Researcher: The target is transcription termination factor NusB from Mycoplasma testudineum.

Target sequence: MIYDIHMKNFIEGEIKYFKWQDARVKRYFVISVIYRYYLLEQQPTIQEIIDVYDPHENELKLIEFFFKTKSQLEKMIYPFLKNSWNWNSMLPILKSIIVYSILEIKLFKRHQIVISEALEISKSLLTEKEAKFVNAILDSFVKASETYVKQKSYS

Starting minibinder: SYLDEFFREFKEELEGKNLSKEEKEEEFIKFLEEFVEENGLEELFEEMKFIFYFTFRMIFFLPR

In silico complex, binder last:
Amino acid sequence: MIYDIHMKNFIEGEIKYFKWQDARVKRYFVISVIYRYYLLEQQPTIQEIIDVYDPHENELKLIEFFFKTKSQLEKMIYPFLKNSWNWNSMLPILKSIIVYSILEIKLFKRHQIVISEALEISKSLLTEKEAKFVNAILDSFVKASETYVKQKSYS
Amino acid sequence: SYLDEFFREFKEELEGKNLSKEEKEEEFIKFLEEFVEENGLEELFEEMKFIFYFTFRMIFFLPR
């Protein structure tokens, strides 16, 4: 009742006429696409995604790269799970936050900002244990990536 | 988490119904408002409304 009025105003006012300037909202959009994939195990076309929303170039680039590299992204995550977590049993939202964050780190190189944002998103959507796990994985991923790049560059 | 719980329940609610996009959106709003109240999520809802609505459209407005 009260919330029905607020959701209609949100849909018709904020979301329908909203320019996607807020970085958090842009991240939520890309996360929703990845979430759909883990939930339904289906890959839409880029045009089908555009028909639902018309996102800006950076979000489309992230989505395209996700679908191109999703198997490789998962393989990069597996070593950091150790015996504590099982990828196949993890909830789609947990997977989506991790995969999205690694994707952004790989494409845009703003590691500290990405990790900080991933933690804030995780606090909103996940348990405290899951949020700590996300932070630990991303920190370990960045450290491993920096070590590998240094060794390759100087060898 | 609440997102996974919500969409599991909402997909089940819509099962077997032949609804238009507009009708699905009306049901989504009703179901979400009940879910927020039942789980005491009113304070978090302002940020969470974006991820809930984007996810709704991704699941139910794409073909197949």

Modeller: Every structure here, and every verdict on whether a swap helps, harms or maintains binding, is computed rather than measured.

Researcher: What happens with I51L and R64Q in the binder?

Modeller: Predicted affinity rises, and this variant becomes the incumbent. In helix 3, L51 keeps the target's Y28 and I31 but gives up S32 and L125. At the tail, R64 only grazed the target's Q42, whereas Q64 rests against L40. Leucine generally suits a helix better than isoleucine, and a neutral glutamine may sit more easily beside a hydrophobic residue, but either swap could account for the gain.

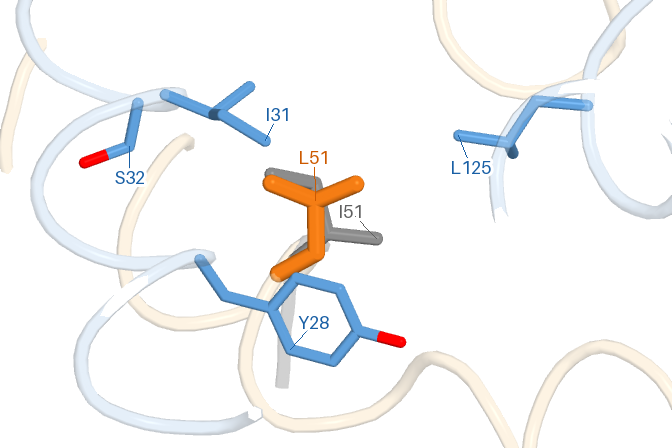
I51L near the target's Y28, I31, S32 and L125, with the old side chain gray, the new one orange and target residues blue. These views use one predicted model apiece and draw its polar contacts as dashes; the discussion ignores those that don't recur across predictions.

Researcher: And F54W with R57E?

Modeller: That ranks far worse, so neither is kept. W54 retains most of phenylalanine's partners on the target, trades I15 for W20 and hydrogen-bonds to the V25 backbone. E57 bonds to the target's Y53, replacing arginine's bond to the V52 backbone, and the binder's M58 loses V52. The larger ring may crowd its site, or a negative charge may be unwelcome near the target's acidic E48.

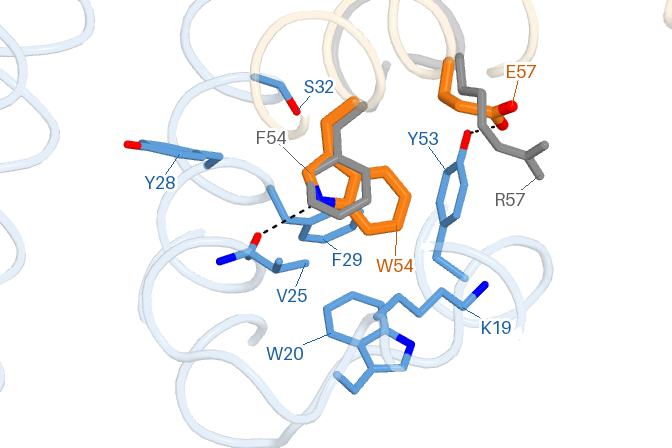
F54W and R57E with the target's W20, V25, Y28, F29 and Y53.

Researcher: How about R57K and L62I?

Modeller: The predicted effect is positive, and both join the incumbent. K57 stays positively charged and lies against the target's V52, without arginine's backbone hydrogen bond. I62, in the tail loop, keeps the target's R36, P44, E48 and V52 and also reaches I49. A snugger hydrophobic fit there is plausible, though the lysine may contribute too.

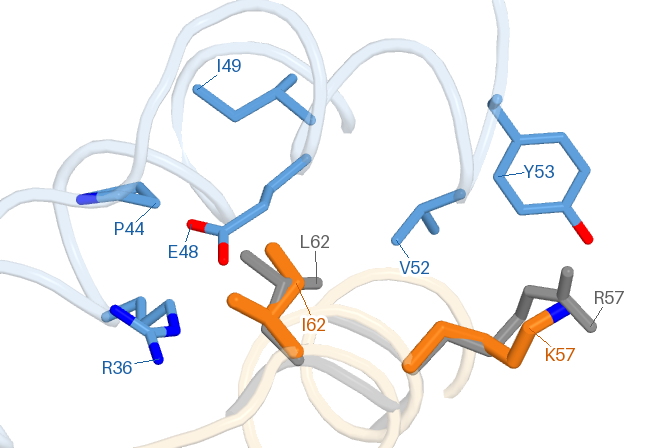
L62I and R57K among the target's R36, P44, E48, I49, V52 and Y53.

Researcher: What do I29K and T55A do?

Modeller: Predicted affinity holds about level, and the incumbent stays. In helix 2, K29 keeps the target's M7 and exchanges I11 for K8. In helix 3, A55 still touches the target's Y35, as threonine did. Lysine's carbon chain may partly stand in for isoleucine, and threonine's hydroxyl seems dispensable.

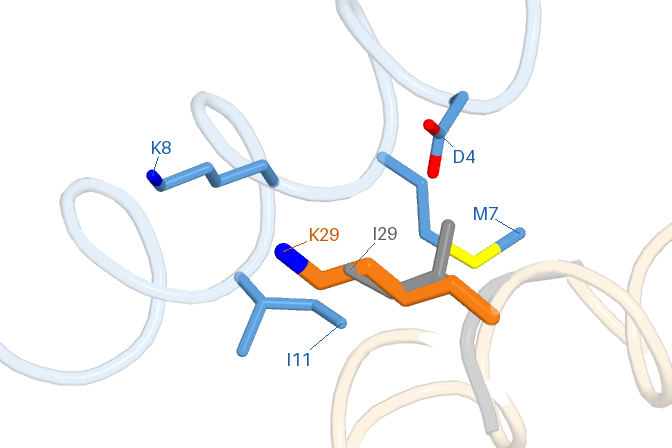
I29K beside the target's D4, M7, K8 and I11.

Researcher: Suppose we take M48F and T55Y.

Modeller: The variant is expected to be a much weaker binder and is dropped. F48 leaves the target's Y28 and L125 for S124. Y55 keeps the target's Y35, adds S32 and hydrogen-bonds to the Y28 backbone, but the whole binder shifts, and helix 2 loses the target's I11. A big ring where threonine or alanine fits could be levering the helix aside, although F48 may share the blame.

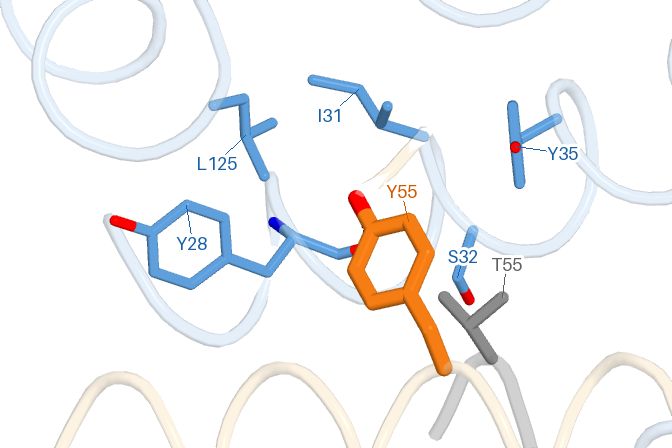
T55Y with the target's Y28, I31, S32, Y35 and L125.

Researcher: What about F50Y and M58G?

Modeller: Predicted affinity falls sharply, so the incumbent stands. M58 lay across the target's F29, S32, V33, R36 and V52, while glycine merely brushes R36 and L40. The binder repositions, and Y50 leaves the target's F10, E14, I15 and V25, meeting K16, F18, V52 and Y53. Glycine both empties a well-filled site and tends to loosen a helix, which could explain the movement.

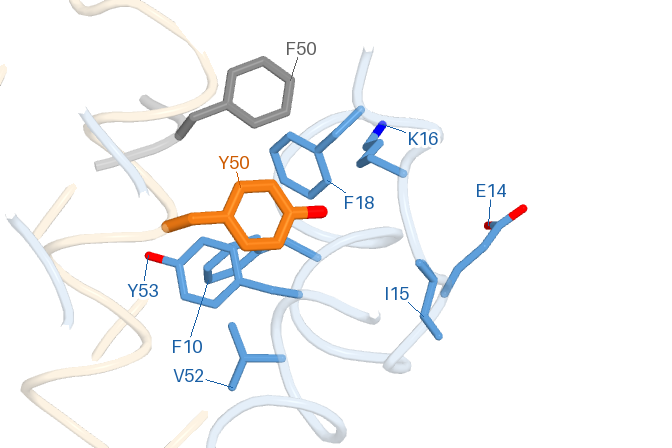
F50Y with the target's F10, E14, I15, K16, F18, V52 and Y53.

Researcher: And F50Y paired with F45Y?

Modeller: It ranks about the same and is not adopted. Y45 keeps the target's M7 and adds I5. Y50 stays in phenylalanine's site, against the target's F10, I15, F18 and V25, losing only E14. Tyrosine therefore looks tolerable at 50, which points to M58G as the likelier cause of the previous drop.

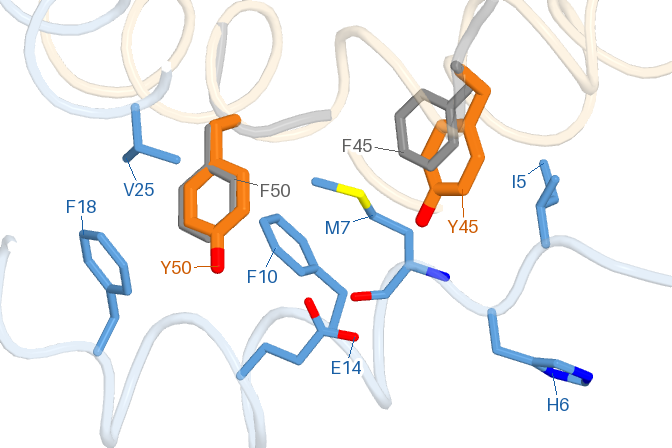
F50Y and F45Y near the target's I5, M7, F10, E14, F18 and V25.

Researcher: How do D4N and K49R fare?

Modeller: By the model this variant is less likely to bind, and it is set aside. In helix 1, N4 keeps its hydrogen bond to the target's Y35 and its contact with L91, but loses I93, including the backbone hydrogen bond. R49 preserves lysine's contact with the target's F10 and its salt bridge to E14. Aspartate may be the better acceptor for that backbone, though helix 2 also slips off the target's I11.

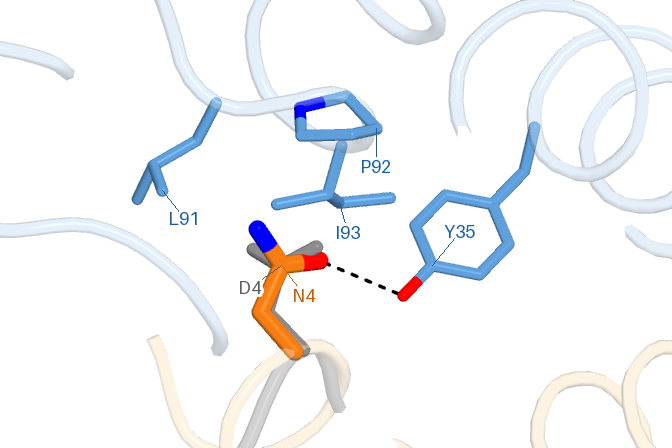
D4N by the target's Y35, L91, P92 and I93.

Researcher: What comes of E47K and M48Y?

Modeller: The predicted effect is roughly neutral, leaving the incumbent in place. E47 hydrogen-bonded to the target's Y28 and S124; K47 forms a salt bridge with E120 instead. Y48 keeps the target's Y28, trades L125 for I121 and takes over the bond to S124. These exchanges may simply balance, and they suggest a ring can be accommodated at 48.

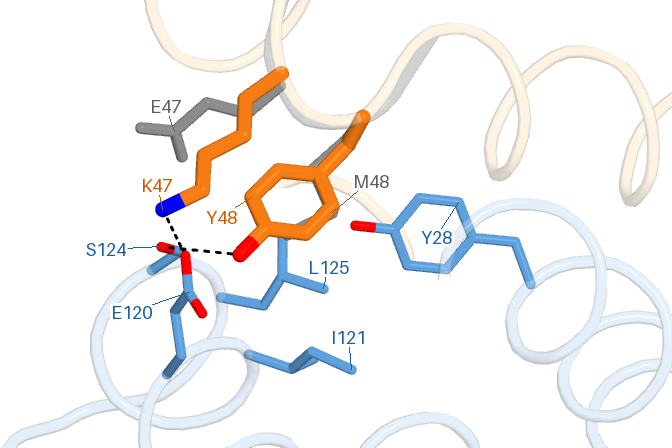
M48Y and E47K with the target's Y28, E120, I121, S124 and L125.

Researcher: Take F45N and L51P.

Modeller: The predicted effect is strongly negative, and both are discarded. N45 loses phenylalanine's contact with the target's M7 and finds no lasting replacement. P51 keeps the target's Y28 and exchanges I31 for L125. Proline cannot donate the backbone hydrogen bond that a helix needs, so it may distort helix 3, while asparagine removes a hydrophobic surface.

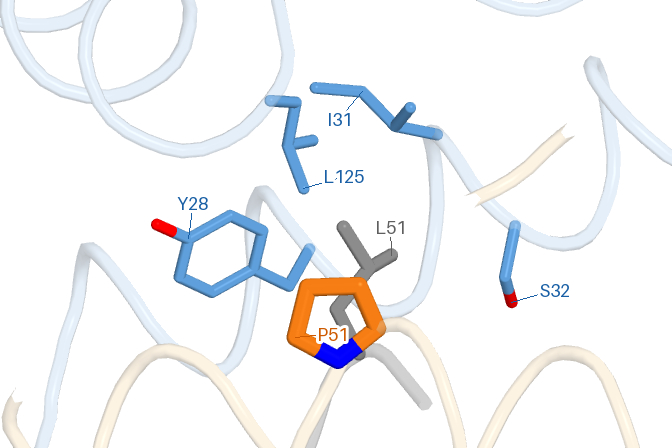
L51P against the target's Y28, I31, S32 and L125.

Researcher: What about S1F with L32Y?

Modeller: That ranks worse, so the incumbent is unchanged. The terminal serine only skimmed the target's L91, I93, L125 and L126. F1 bonds to L125 backbone to backbone, which needs no aromatic ring. In helix 2, Y32 touches the target's M7 just as leucine did. The binder's F50 loses the target's E14, but the contacts give no clear cause.

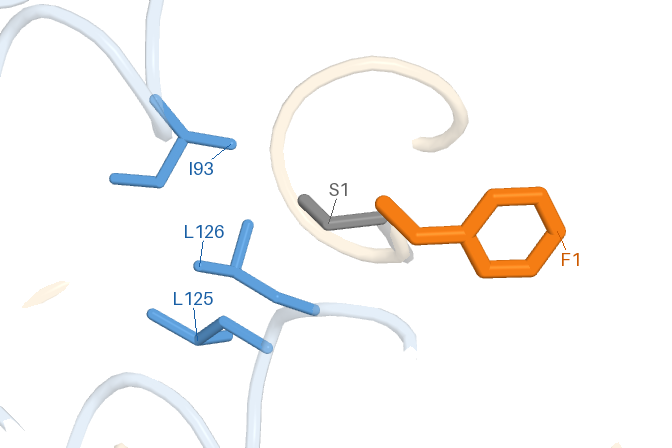
S1F near the target's I93, L125 and L126.

Researcher: And L32F with I62T?

Modeller: Predicted affinity falls, and neither carries forward. F32 still meets the target's M7. T62 hydrogen-bonds to the target's R36 and keeps E48, but loses P44, I49 and V52. A polar bond may be poor compensation for that hydrophobic contact. Both variants with a ring at 32 also rank worse, so F32 remains a suspect.

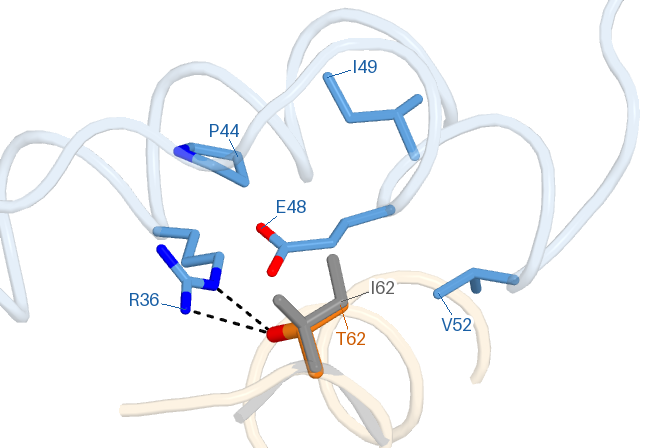
I62T among the target's R36, P44, E48, I49 and V52.

Researcher: How does the binder take L3Q and F50M?

Modeller: It is expected to be a weaker binder, and the incumbent remains. In helix 1, Q3 keeps the target's Y35 and adds I93. M50 retains only the target's E14, giving up F10, I15, F18 and V25. A flexible chain probably covers that hydrophobic patch less well than a flat ring.

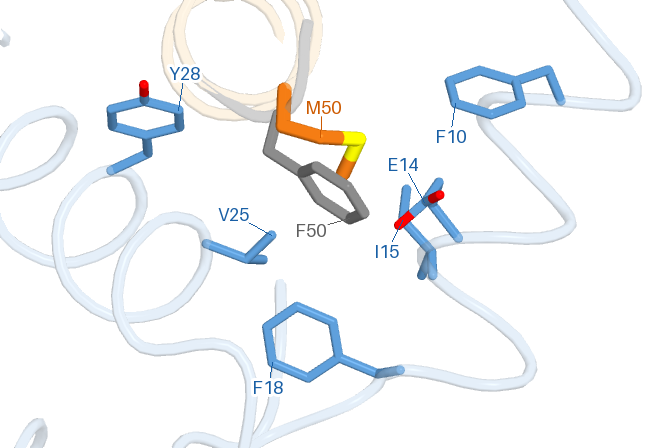
F50M with the target's F10, E14, I15, F18, V25 and Y28.

Researcher: What if F50M comes with S1L?

Modeller: This too ranks worse and is dropped. L1 makes the same backbone bond to the target's L125 that F1 did. M50 now holds the target's F10, I15 and V25 but misses E14 and F18, and the binder's K49 loses its salt bridge to E14. Two declines with different partner swaps suggest that 50 prefers a ring, without proving it.

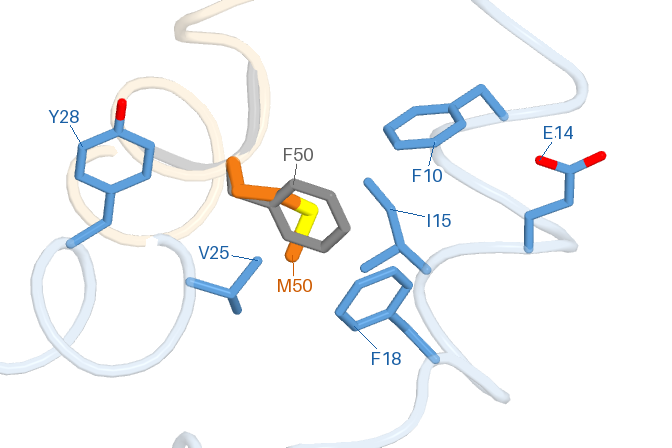
F50M beside the target's F10, E14, I15, F18, V25 and Y28.

Researcher: What do K57Y and I59E give?

Modeller: The variant is far less likely to bind, by the model, and is not kept. Its placement on the target is too uncertain to read new contacts. In the incumbent, K57 touches the target's V52, and I59 touches Y35 and L39. Putting a charge against those last two could be costly, but so could replacing lysine with a ring.

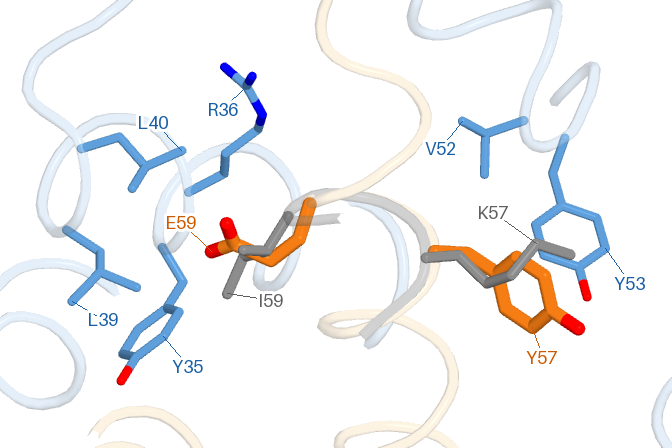
K57Y and I59E laid onto the earlier design's pose, with the target's Y35, R36, L39, L40, V52 and Y53.

Researcher: And E42Y with I59W?

Modeller: Predicted affinity falls steeply, so the incumbent holds. In helix 3, E42 had no persistent partner, and Y42 reaches the target's Y3 and I5. W59 keeps the target's L39 but trades Y35 for L40, while the binder's D4 loses its bond to the target's I93 backbone. Tryptophan may be too bulky here, though the effect of Y42 cannot be separated out.

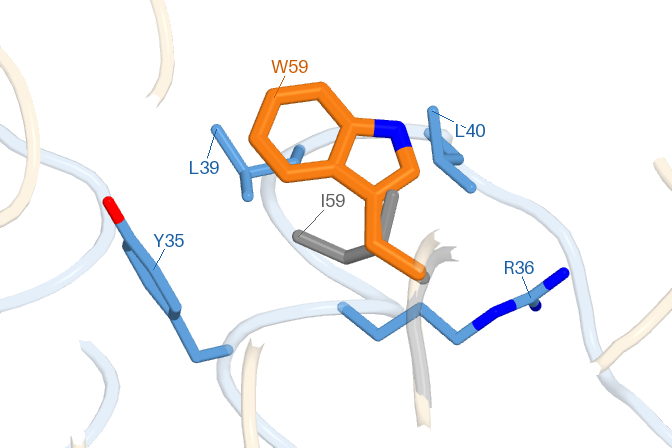
I59W with the target's Y35, R36, L39 and L40.

Researcher: Which design comes out best overall?

Modeller: The one carrying I51L, R57K, L62I and R64Q, which ranks far better than the start and has a confidently predicted interface.

Its sequence: SYLDEFFREFKEELEGKNLSKEEKEEEFIKFLEEFVEENGLEELFEEMKFLFYFTFKMIFFIPQ

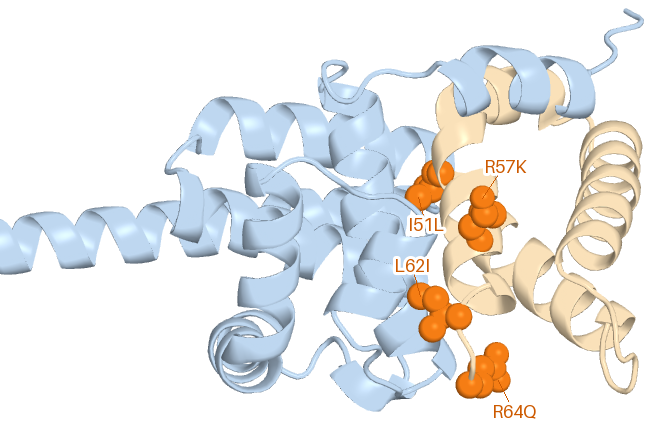
The whole final complex, with the target pale blue, the binder pale orange and side chains that differ from the start as orange spheres.

Researcher: So what does this target want from a binder?

Modeller: The predictions favor an intact, largely hydrophobic face on helix 3, bearing in mind that every swap came paired with another. That means an aromatic ring at 50 for the target's F10, I15, F18 and V25, phenylalanine at 54 against Y28 and F29, and methionine at 58 reaching V33, R36 and V52. They also favor a ring at 45 by the target's M7, leucine at 51, a small residue at 55, and isoleucine at both 59, for the target's Y35 and L39, and 62, for its P44, I49 and V52.

Around that core, the best design has aspartate at 4 bonding to the target's Y35 and I93, a positive charge at 49 for the target's E14, lysine at 57 and glutamine at 64. Positions 29, 47 and 48 appear more forgiving. The predictions argue against proline or glycine within helix 3, bigger rings at 54, rings at 32, 55 or 59, and polar replacements at 59 or 62. New hydrogen bonds often appear in variants that rank worse, so preserving the hydrophobic fit looks like the safer priority.